# A Helical Minibinder on a PIN-like Protein: Reading an Interface One Replacement at a Time

## The surface being covered

The binder covers a mixed patch of its target: a loop and the start of a helix that offer exposed backbone and small side chains, a neighboring group of acidic residues, and a more distant stretch where acidic, nonpolar and basic side chains sit close together. The target is a DUF5615 family PIN-like protein from Bacteroidota, and the sequence shown may be one domain of it. PIN-like domains are often associated with cutting RNA, using clustered acidic residues.

Structures and outcomes alike are computed, not measured: the effect of each sequence change is inferred from how a structure prediction model rates the interface. Whether any of these designs really binds is unknown.

Target sequence: MKVVVDMCQSPLIADGLRTAGHDATHWPIIGPSNALDEEIARWAVEHDAVVPTHDLDFGDLLAASRAKGPSVIIVREEDTMPERVPGPVLQVLAQFNADLATGSLISMTSQSARVRKLPMH

Starting binder sequence: MKSKEEYYEELVKAVNEFLKILKILEKRSGDKEIKEYKKELKDILKKPDRKEFIRLGHRILKYVKRYAPNEEILRLHHYSDLILKALGEMEAQ

Co-folded model of the target and the binder:
């Protein structure tokens, strides 16, 4: 699956996803670090990429814009060593592939996942 | 096998490298808000807390990305990973 990891997230996420066979890129390889979240989201839609994140900014962007994409994975509160950061993202990519392909916001905790179809209303 | 004190020394080293980058960004941008982030980061040395650093590190990166070229963002991630590792090892003891 194609994935773009924004510059505020660890490049280890992109590295771990690539090792698992995904087309994952850390945003600084694509564009400048001062890119707005909207610019990253537009790039992700144009390239059919999923955006993993640890905060609500992309979810808030999707809600405000009522956009049909990109698909976003919000991993809530991870208390893990840096080398384990890709694990939860890999789990969502494996379990929710079809939902991510059709425009979804997925929020995952250690206990559950919630899927919201885009556009949000 | 490293002791808690040896990990604290690694923490100090990594935080100081992170602070050096923030000092450069503050000077180049003239943005005094970065000074406040430096103060919060120094508080991690006074009261080490991995969960608190995760939150602070995210806030700092979101703020300074407006000024930092890609190479500096990647260096901040490198030292952030070292800080998290040192804090994690200290808490495991």
């Amino acid at each position: 699956m194609k994935v773009v990891v924004d510059m505020c997230q660890s490049p280890l996420i992109a590295d771990g996803l690539r090792t698992a066979g995904h087309d994952a890129t850390h945003w600084p390889i694509i564009g400048p670090s001062n890119a707005l979240d909207e610019e990253i989201a537009r790039w992700a839609v144009e390239h059919d990429a999923v955006v993993p994140t640890h905060d609500l900014d992309f979810g808030d962007l999707l809600a405000a814009s009522r956009a049909k994409g990109p698909s976003v994975i919000i991993v809530r509160e991870e208390d893990t060593m840096p080398e384990r950061v890709p694990g939860p993202v890999l789990q969502v990519l494996a379990q929710f592939n079809a939902d991510l392909a059709t425009g979804s916001l997925i929020s995952m905790t250690s206990q559950s996942a919630r899927v919201r179809k885009l556009p949000m209303h | 096998m490293k002791s808690k004190e040896e990990y604290y020394e690694e923490l100090v080293k990594a935080v100081n490298e992170f602070l050096k980058i923030l000092k450069i960004l503050e000077k180049r941008s003239g943005d005094k808000e970065i000074k406040e982030y430096k103060k919060e980061l120094k508080d991690i040395l006074k009261k080490p807390d991995r969960k608190e650093f995760i939150r602070l590190g995210h806030r700092i990166l979101k703020y300074v990305k407006r000024y930092a070229p890609n190479e500096e963002i990647l260096r901040l991630h490198h030292y952030s990973d070292l800080i998290l590792k040192a804090l994690g090892e200290m808490e495991a003891q």

The binder is a 93-residue helical minibinder that meets the target mainly through its third and fourth helices. On helix 3, binder Lys62 forms salt bridges with target Asp55 and Asp57, binder Lys65 pairs with target Asp37, and binder Arg50 pairs with target Asp79. On helix 4, binder Asn70 hydrogen-bonds to the backbone of target Pro28, Gly31 and Ser33, and binder His77 does the same with target Met7 and Gln9. Binder Asp81 and Leu84 lie against target Pro82.

Each candidate below changes two binder residues in the current lead, which at first is the starting design. A candidate that is predicted to do better becomes the new lead, and both its replacements are carried forward. Otherwise both are dropped.

## Candidate 1: His77 to Tyr and Asp81 to Glu

After His77 to Tyr and Asp81 to Glu, the binder is predicted to bind far more loosely, so the starting design remains the current lead. Both residues are on helix 4. In the lead, His77 hydrogen-bonds to the backbone of target Met7 and Gln9 and rests on target Gln9, Ser10 and Pro11, while Asp81 touches target Leu12 and Pro82. The model finds no trustworthy placement for the candidate, so its new contacts cannot be read. Tyrosine's larger ring may not fit where histidine does, but the pairing leaves the blame unassigned.

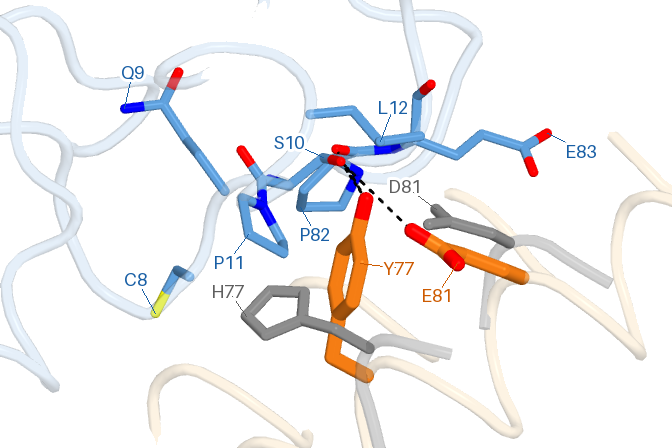
Close-up of His77 to Tyr and Asp81 to Glu in the binder, old side chains gray and new ones orange, with target Cys8, Gln9, Ser10, Pro11, Leu12, Pro82 and Glu83 in blue. Here and below, any dashes link polar atoms that lie close in one sampled model; the discussion ignores those that don't recur across predictions.

## Candidate 2: Lys62 to Asn and Lys65 to Glu

Summary for Lys62 to Asn and Lys65 to Glu: a large predicted setback, and the lead is unchanged. These helix 3 lysines face the target's acidic group, Lys62 pairing with target Asp55 and Asp57 and Lys65 with target Asp37. Both also lie against target Cys8. The complex is again modelled without a dependable pose. The likely reason is charge: asparagine is neutral, and glutamate brings a negative charge toward a negative surface.

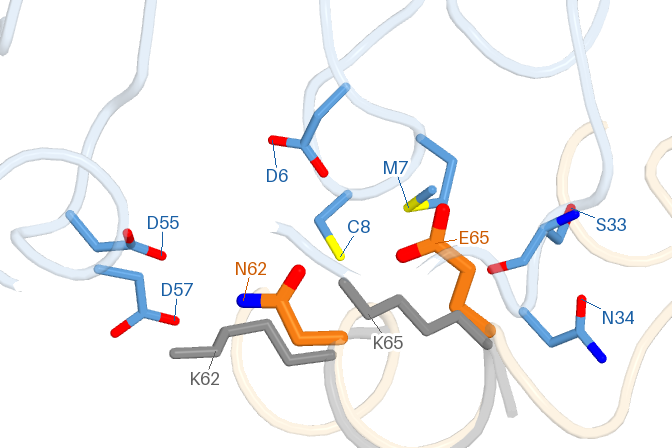
Close-up of Lys65 to Glu and Lys62 to Asn in the binder, laid onto the earlier design's pose, with target Asp6, Met7, Cys8, Ser33, Asn34, Asp55 and Asp57.

## Candidate 3: Ala68 to Leu and Leu74 to Ile

Binding verdict, Ala68 to Leu and Leu74 to Ile in the binder: worsened, by prediction, and the lead stands. Ala68 is in the loop before helix 4 and only grazes target Ser33, as does its leucine replacement. Leu74, on helix 4, has light contact with target Pro11 and His26, whereas isoleucine lightly meets target Pro28. Elsewhere, binder Glu89 gains contact with target Met81. These shifts are too small to explain the result.

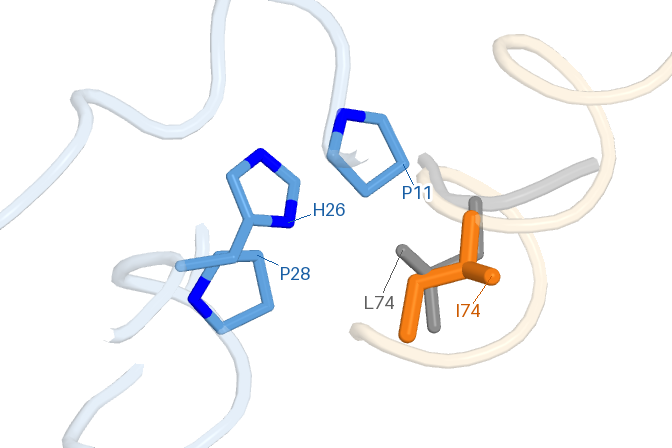
Close-up of Leu74 to Ile in the binder, with target Pro11, His26 and Pro28.

## Candidate 4: Pro69 to Leu and Asp81 to Met

After Pro69 to Leu and Asp81 to Met, the binder is predicted to bind tighter, and this candidate becomes the current lead. Position 69, in the loop leading into helix 4, makes only slight contact with target Ser33 before and after. On helix 4, Asp81 touches target Leu12 and Pro82, while its methionine replacement keeps only Leu12. Binder Leu84 now reaches target Met81, and binder Arg50 no longer lies against target Asp79. A nonpolar methionine is a reasonable neighbor for a leucine, but the contacts do not show which replacement helps.

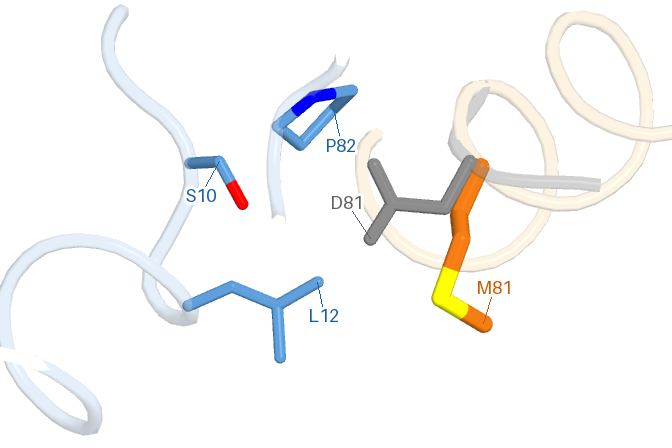
Close-up of Asp81 to Met in the binder, with target Ser10, Leu12 and Pro82.

## Candidate 5: Arg66 to Ile and Lys85 to Met

Summary for Arg66 to Ile and Lys85 to Met: a predicted setback, so the lead keeps Arg66 and Lys85. Arg66, on helix 3, makes marginal contact with target Asn34, and isoleucine does much the same. Lys85, on helix 4, has no lasting contact with the target in this lead, nor does methionine. The candidate gives up two positive charges, but the listed contacts offer no direct explanation for the loss.

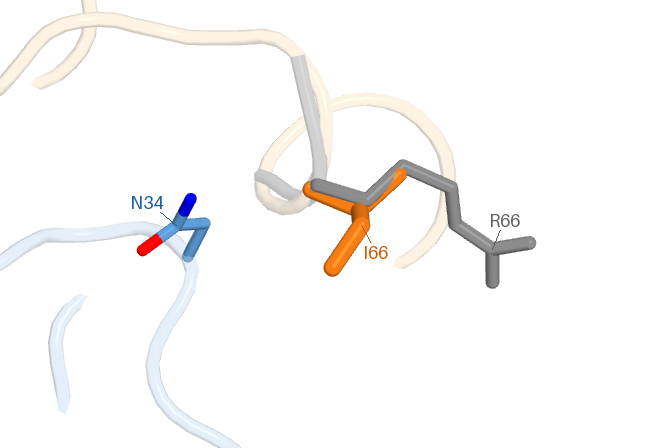
Close-up of Arg66 to Ile in the binder, with target Asn34.

## Candidate 6: Lys62 to Glu and Arg66 to Met

Binding verdict, Lys62 to Glu and Arg66 to Met in the binder: much worsened, as modelled, with the lead retained. In this lead Lys62 forms its salt bridge with target Asp57 and lies against target Cys8, while Arg66 remains at the edge near target Asn34. The candidate has no reliable modelled pose. Turning Lys62 from positive to negative beside target aspartates probably creates repulsion, although the loss of Arg66 may contribute.

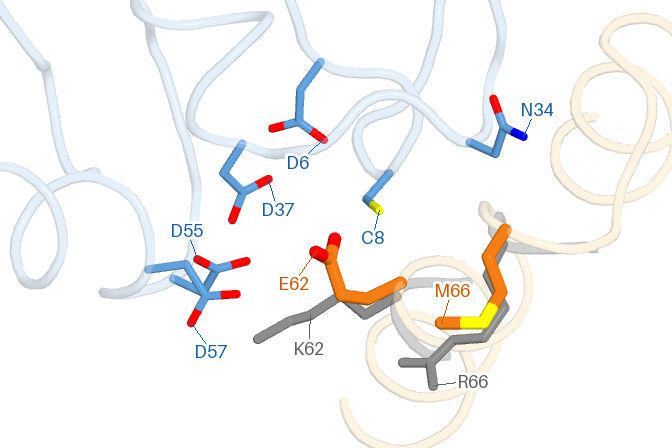
Close-up of Lys62 to Glu and Arg66 to Met in the binder, laid onto the earlier design's pose, with target Asp6, Cys8, Asn34, Asp37, Asp55 and Asp57.

## Candidate 7: Ile73 to Thr and His77 to Trp

After Ile73 to Thr and His77 to Trp, the binder is predicted to bind far more loosely, and the lead does not change. On helix 4, Ile73 covers target Met7 and Ser33, one turn before His77 with its hydrogen bonds to the backbone of target Met7 and Gln9. No credible docked arrangement emerges. Threonine offers less nonpolar surface and tryptophan is much bulkier than histidine, so either could plausibly disturb the fit.

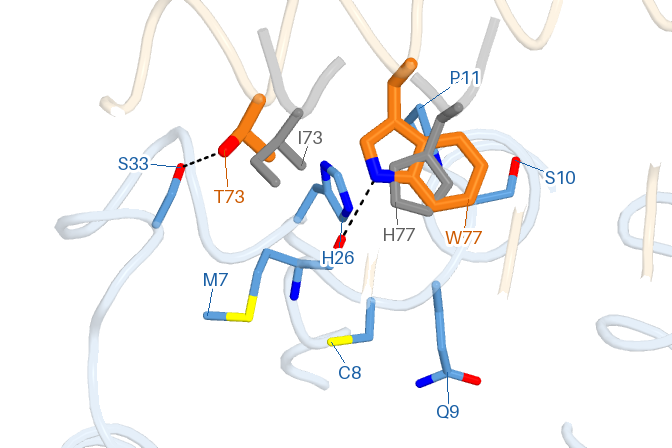
Close-up of His77 to Trp and Ile73 to Thr in the binder, with target Met7, Cys8, Gln9, Ser10, Pro11, His26 and Ser33.

## Candidate 8: Lys65 to Ala and Leu74 to Ile

Summary for Lys65 to Ala and Leu74 to Ile: a large predicted setback, and Lys65 and Leu74 stay in the lead. Lys65 pairs with target Asp37 and lies along target Met7 and Cys8. Alanine is short and uncharged, leaving only faint contact with target Met7, Ser33 and Asn34. Isoleucine at 74 lightly meets target His26 and Pro28. Binder Arg50 also loses its salt bridge with target Asp79, and binder His58 its hydrogen bond to target Asp55. The missing lysine charge is a likely contributor, though not an isolated one.

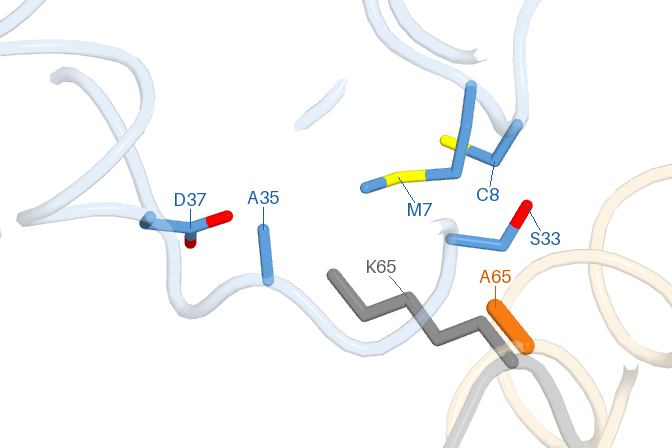
Close-up of Lys65 to Ala in the binder, with target Met7, Cys8, Ser33, Ala35 and Asp37.

## Candidate 9: Asn70 to Tyr and His77 to Met

Binding verdict, Asn70 to Tyr and His77 to Met in the binder: much worsened, by prediction, with no change of lead. Asn70, at the start of helix 4, hydrogen-bonds to the backbone of target Pro28, Gly31 and Ser33 and to the Ser33 side chain. His77 makes its own hydrogen bonds to target backbone farther along. The model cannot settle on a pose for the candidate. Tyrosine is far larger than asparagine, and methionine is a poor substitute for histidine's hydrogen bonding, so both changes may hurt.

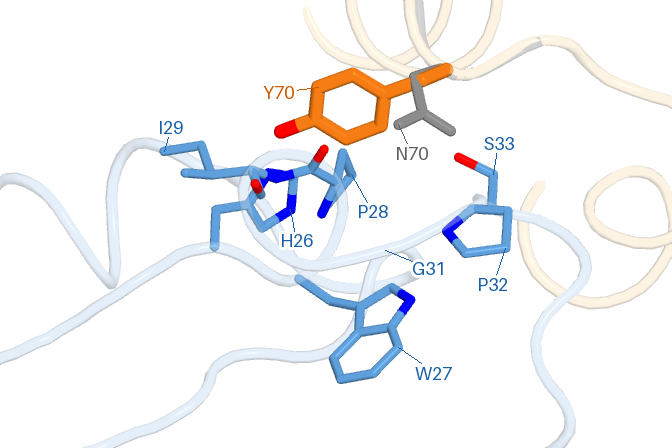
Close-up of Asn70 to Tyr in the binder, laid onto the earlier design's pose, with target His26, Trp27, Pro28, Ile29, Gly31, Pro32 and Ser33.

## Candidate 10: Ile54 to Phe and Met81 to Asp

After Ile54 to Phe and Met81 to Asp, the binder is predicted to bind tighter, and the candidate becomes the current lead. It keeps Leu69 and returns position 81 to its original residue. On helix 3, Ile54 sits against target Asp79, whereas phenylalanine reaches target His54 and Thr80. On helix 4, the restored aspartate touches both target Leu12 and Pro82, where methionine touched only Leu12. The broad aromatic ring may cover more surface at 54, but the two replacements cannot be separated.

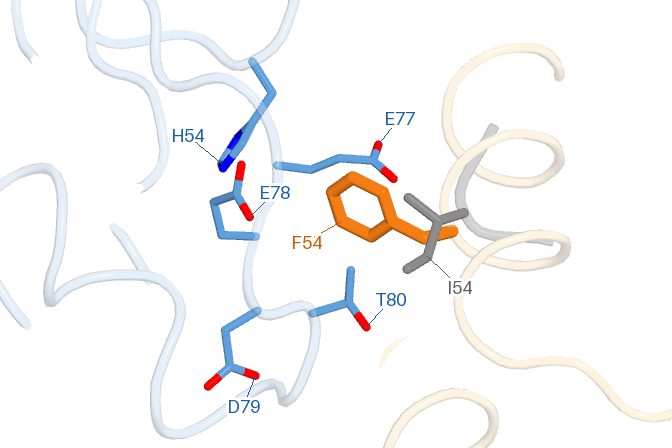
Close-up of Ile54 to Phe in the binder, with target His54, Glu77, Glu78, Asp79 and Thr80.

## Candidate 11: Leu74 to Met and His77 to Gln

Summary for Leu74 to Met and His77 to Gln: a predicted setback, leaving the lead as it is. On helix 4, methionine at 74 settles against target Pro28, which leucine only brushes. Glutamine at 77 still hydrogen-bonds to the backbone of target Met7 and Gln9, and adds Cys8. It keeps its contact with target Pro11 but no longer lies against Cys8, Gln9 and Ser10. Lacking histidine's ring, glutamine may pack less well even while its polar contacts survive.

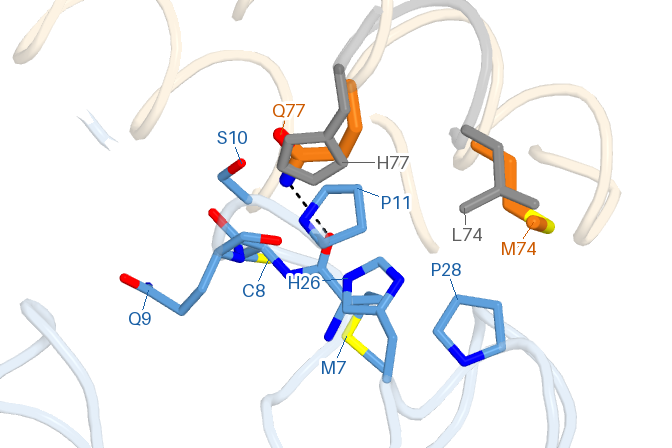
Close-up of His77 to Gln and Leu74 to Met in the binder, with target Met7, Cys8, Gln9, Ser10, Pro11, His26 and Pro28.

## Candidate 12: Leu61 to Phe and Arg75 to Gln

Binding verdict, Leu61 to Phe and Arg75 to Gln in the binder: improved, by prediction, making this the current lead. Leu61, on helix 3, only skims target Cys8, while phenylalanine packs firmly against it. Position 75, on helix 4, has no steady contact with the target before or after. The larger aromatic side chain is the more visible source of the gain, though any contribution from glutamine is untested.

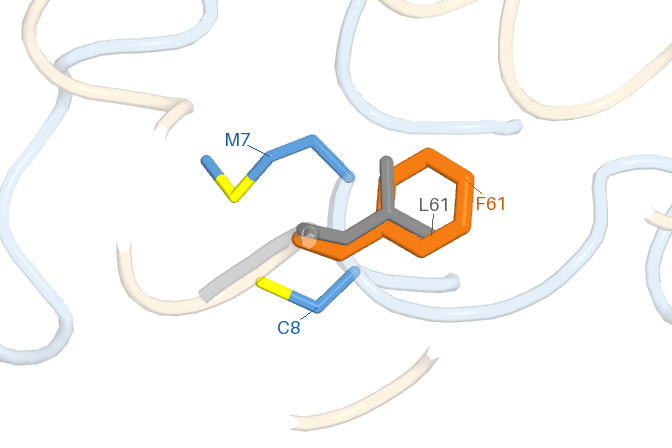
Close-up of Leu61 to Phe in the binder, with target Met7 and Cys8.

## Candidate 13: Asn70 to Asp and Ile73 to Trp

After Asn70 to Asp and Ile73 to Trp, the binder is predicted to bind far more loosely, and the lead is kept. Aspartate at 70 loses every steady contact that asparagine makes with target Pro28, Gly31, Pro32 and Ser33. Tryptophan at 73 leaves target Ser33, hydrogen-bonds to the backbone of target Met7 and packs against Met7 and Cys8. Binder His77 also gains contact with Cys8, while binder Lys62 and Lys65 lose theirs. Asparagine and aspartate are similar in size, so the added negative charge is a plausible cause, alongside tryptophan's bulk.

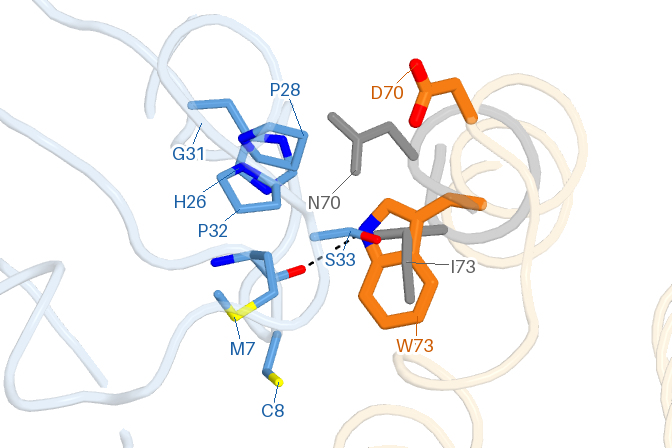
Close-up of Asn70 to Asp and Ile73 to Trp in the binder, with target Met7, Cys8, His26, Pro28, Gly31, Pro32 and Ser33.

## Candidate 14: Leu25 to Ile and Glu26 to Tyr

Summary for Leu25 to Ile and Glu26 to Tyr: a neutral change, as predicted, and neither replacement is carried forward. Both positions are on helix 1, without steady target contact before or after. The one listed difference is that binder Arg50 no longer sits close to the like charge of target Arg84. Distance from the interface probably explains the flat result.

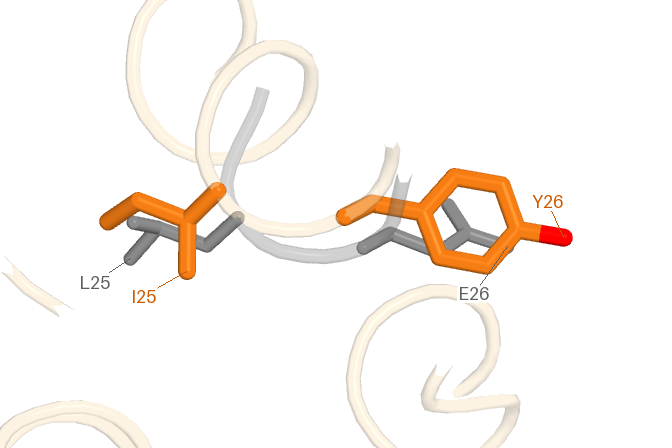
Close-up of Leu25 to Ile and Glu26 to Tyr in the binder, with no target residue close enough to be drawn.

## Candidate 15: Arg50 to Lys and Phe54 to Gln

Binding verdict, Arg50 to Lys and Phe54 to Gln in the binder: worsened, by prediction, so the lead keeps Arg50 and Phe54. On helix 3, Arg50 pairs with target Asp79 and lies against target Met81. Lysine retains the positive charge but shows only weak contact with target Pro82. Phe54 packs against target His54 and Glu78, while glutamine makes scattered, light contacts from target Glu78 to Glu83. Binder Lys85 also loses its salt bridge with target Glu83. Losing both the arginine pairing and the aromatic packing may account for the decline.

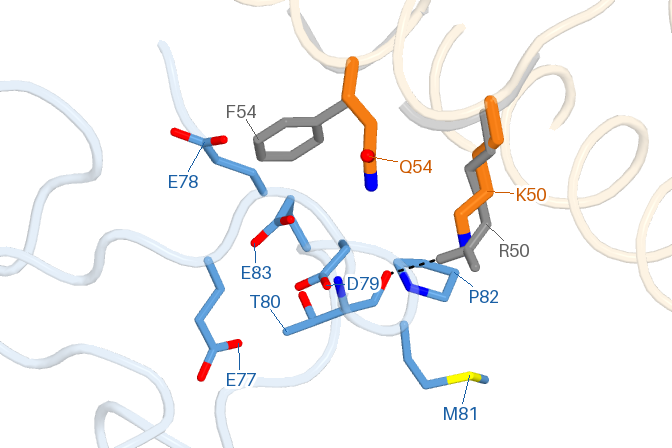
Close-up of Phe54 to Gln and Arg50 to Lys in the binder, with target Glu77, Glu78, Asp79, Thr80, Met81, Pro82 and Glu83.

## Candidate 16: Lys65 to Arg and Ile73 to Phe

After Lys65 to Arg and Ile73 to Phe, the binder is predicted to bind far more loosely, and the lead remains. Arginine at 65 preserves the salt bridge with target Asp37 and the contact with target Met7, but not the one with Cys8. Phenylalanine at 73 keeps target Ser33 and adds Met7 and Cys8. Binder His77 trades target Ser10 for Cys8. Most contacts survive, so they do not explain so large a loss; the extra bulk of both side chains may fit poorly.

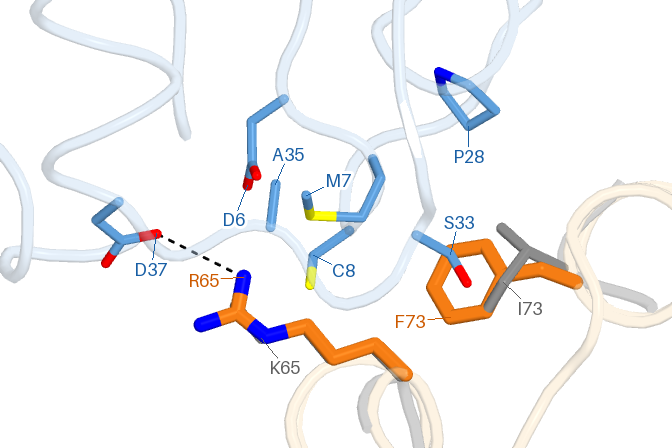
Close-up of Lys65 to Arg and Ile73 to Phe in the binder, with target Asp6, Met7, Cys8, Pro28, Ser33, Ala35 and Asp37.

## Candidate 17: Lys62 to Asn and Leu84 to Phe

Summary for Lys62 to Asn and Leu84 to Phe: a predicted setback, and the lead is retained. Lys62 pairs with target Asp55 and Asp57, while asparagine only lightly touches target Cys8 and Asp55. On helix 4, phenylalanine at 84 still packs against target Pro82, as leucine does. Binder His58 loses its hydrogen bond to target Asp55, and binder Lys85 its salt bridge with target Glu83. Loss of the positive charge at 62 is a likely reason, though Phe84 shares the test.

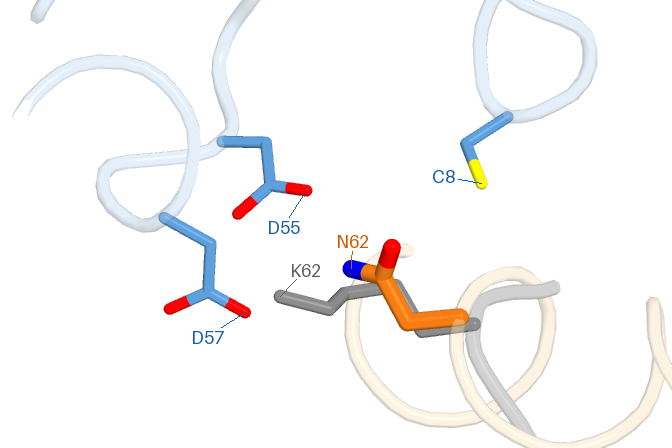
Close-up of Lys62 to Asn in the binder, with target Cys8, Asp55 and Asp57.

## The final design

The best design is the lead set by Leu61 to Phe and Arg75 to Gln. It differs from the start at four positions, with Phe54, Phe61, Leu69 and Gln75, and is predicted to bind far better than the starting design. Its modelled interface is confident.

Final binder sequence: MKSKEEYYEELVKAVNEFLKILKILEKRSGDKEIKEYKKELKDILKKPDRKEFFRLGHRIFKYVKRYALNEEILQLHHYSDLILKALGEMEAQ

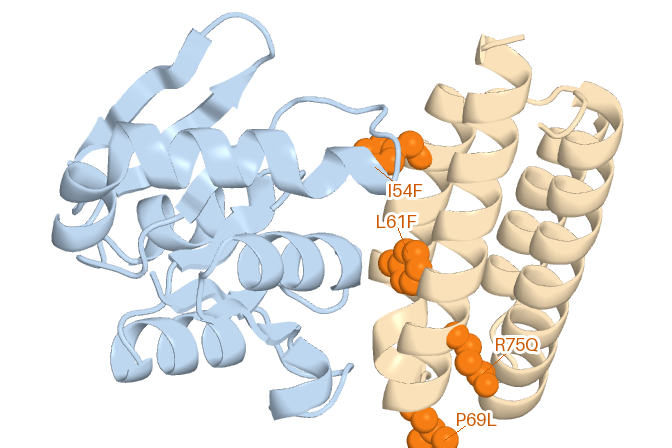
The whole final complex, with the target in pale blue, the binder in pale orange and the side chains that differ from the start as orange spheres.

## What this target wants from a binder

The predictions favor positive charge on helix 3 facing the target's acidic residues. Lys62 and Lys65 meet target Asp55, Asp57 and Asp37, and every replacement tried at either position accompanies a predicted loss. Acidic side chains are the ones to avoid there. Even arginine at 65 fares badly, though alongside a change at 73. Arg50 also looks worth keeping for target Asp79.

Helix 4 needs side chains that suit exposed backbone. Asn70 and His77 both hydrogen-bond to it, and none of their replacements does well. Glutamine at 77 keeps such bonds and belongs to a milder setback than tyrosine, tryptophan or methionine, but all were tested with partners. Between them, Ile73 appears to favor a mid-sized nonpolar side chain: threonine, phenylalanine and tryptophan all appear in heavily losing pairs.

Aromatic side chains look promising at 54, near target His54 and Glu78, and at 61, against target Cys8. Position 81 is less clear, since methionine and aspartate each appear in an improving pair. The benefits of Leu69 and Gln75 likewise remain unproven individually. The predictions favor preserving the lysines and the backbone-bonding residues first, then adding aromatic surface where contact is thin.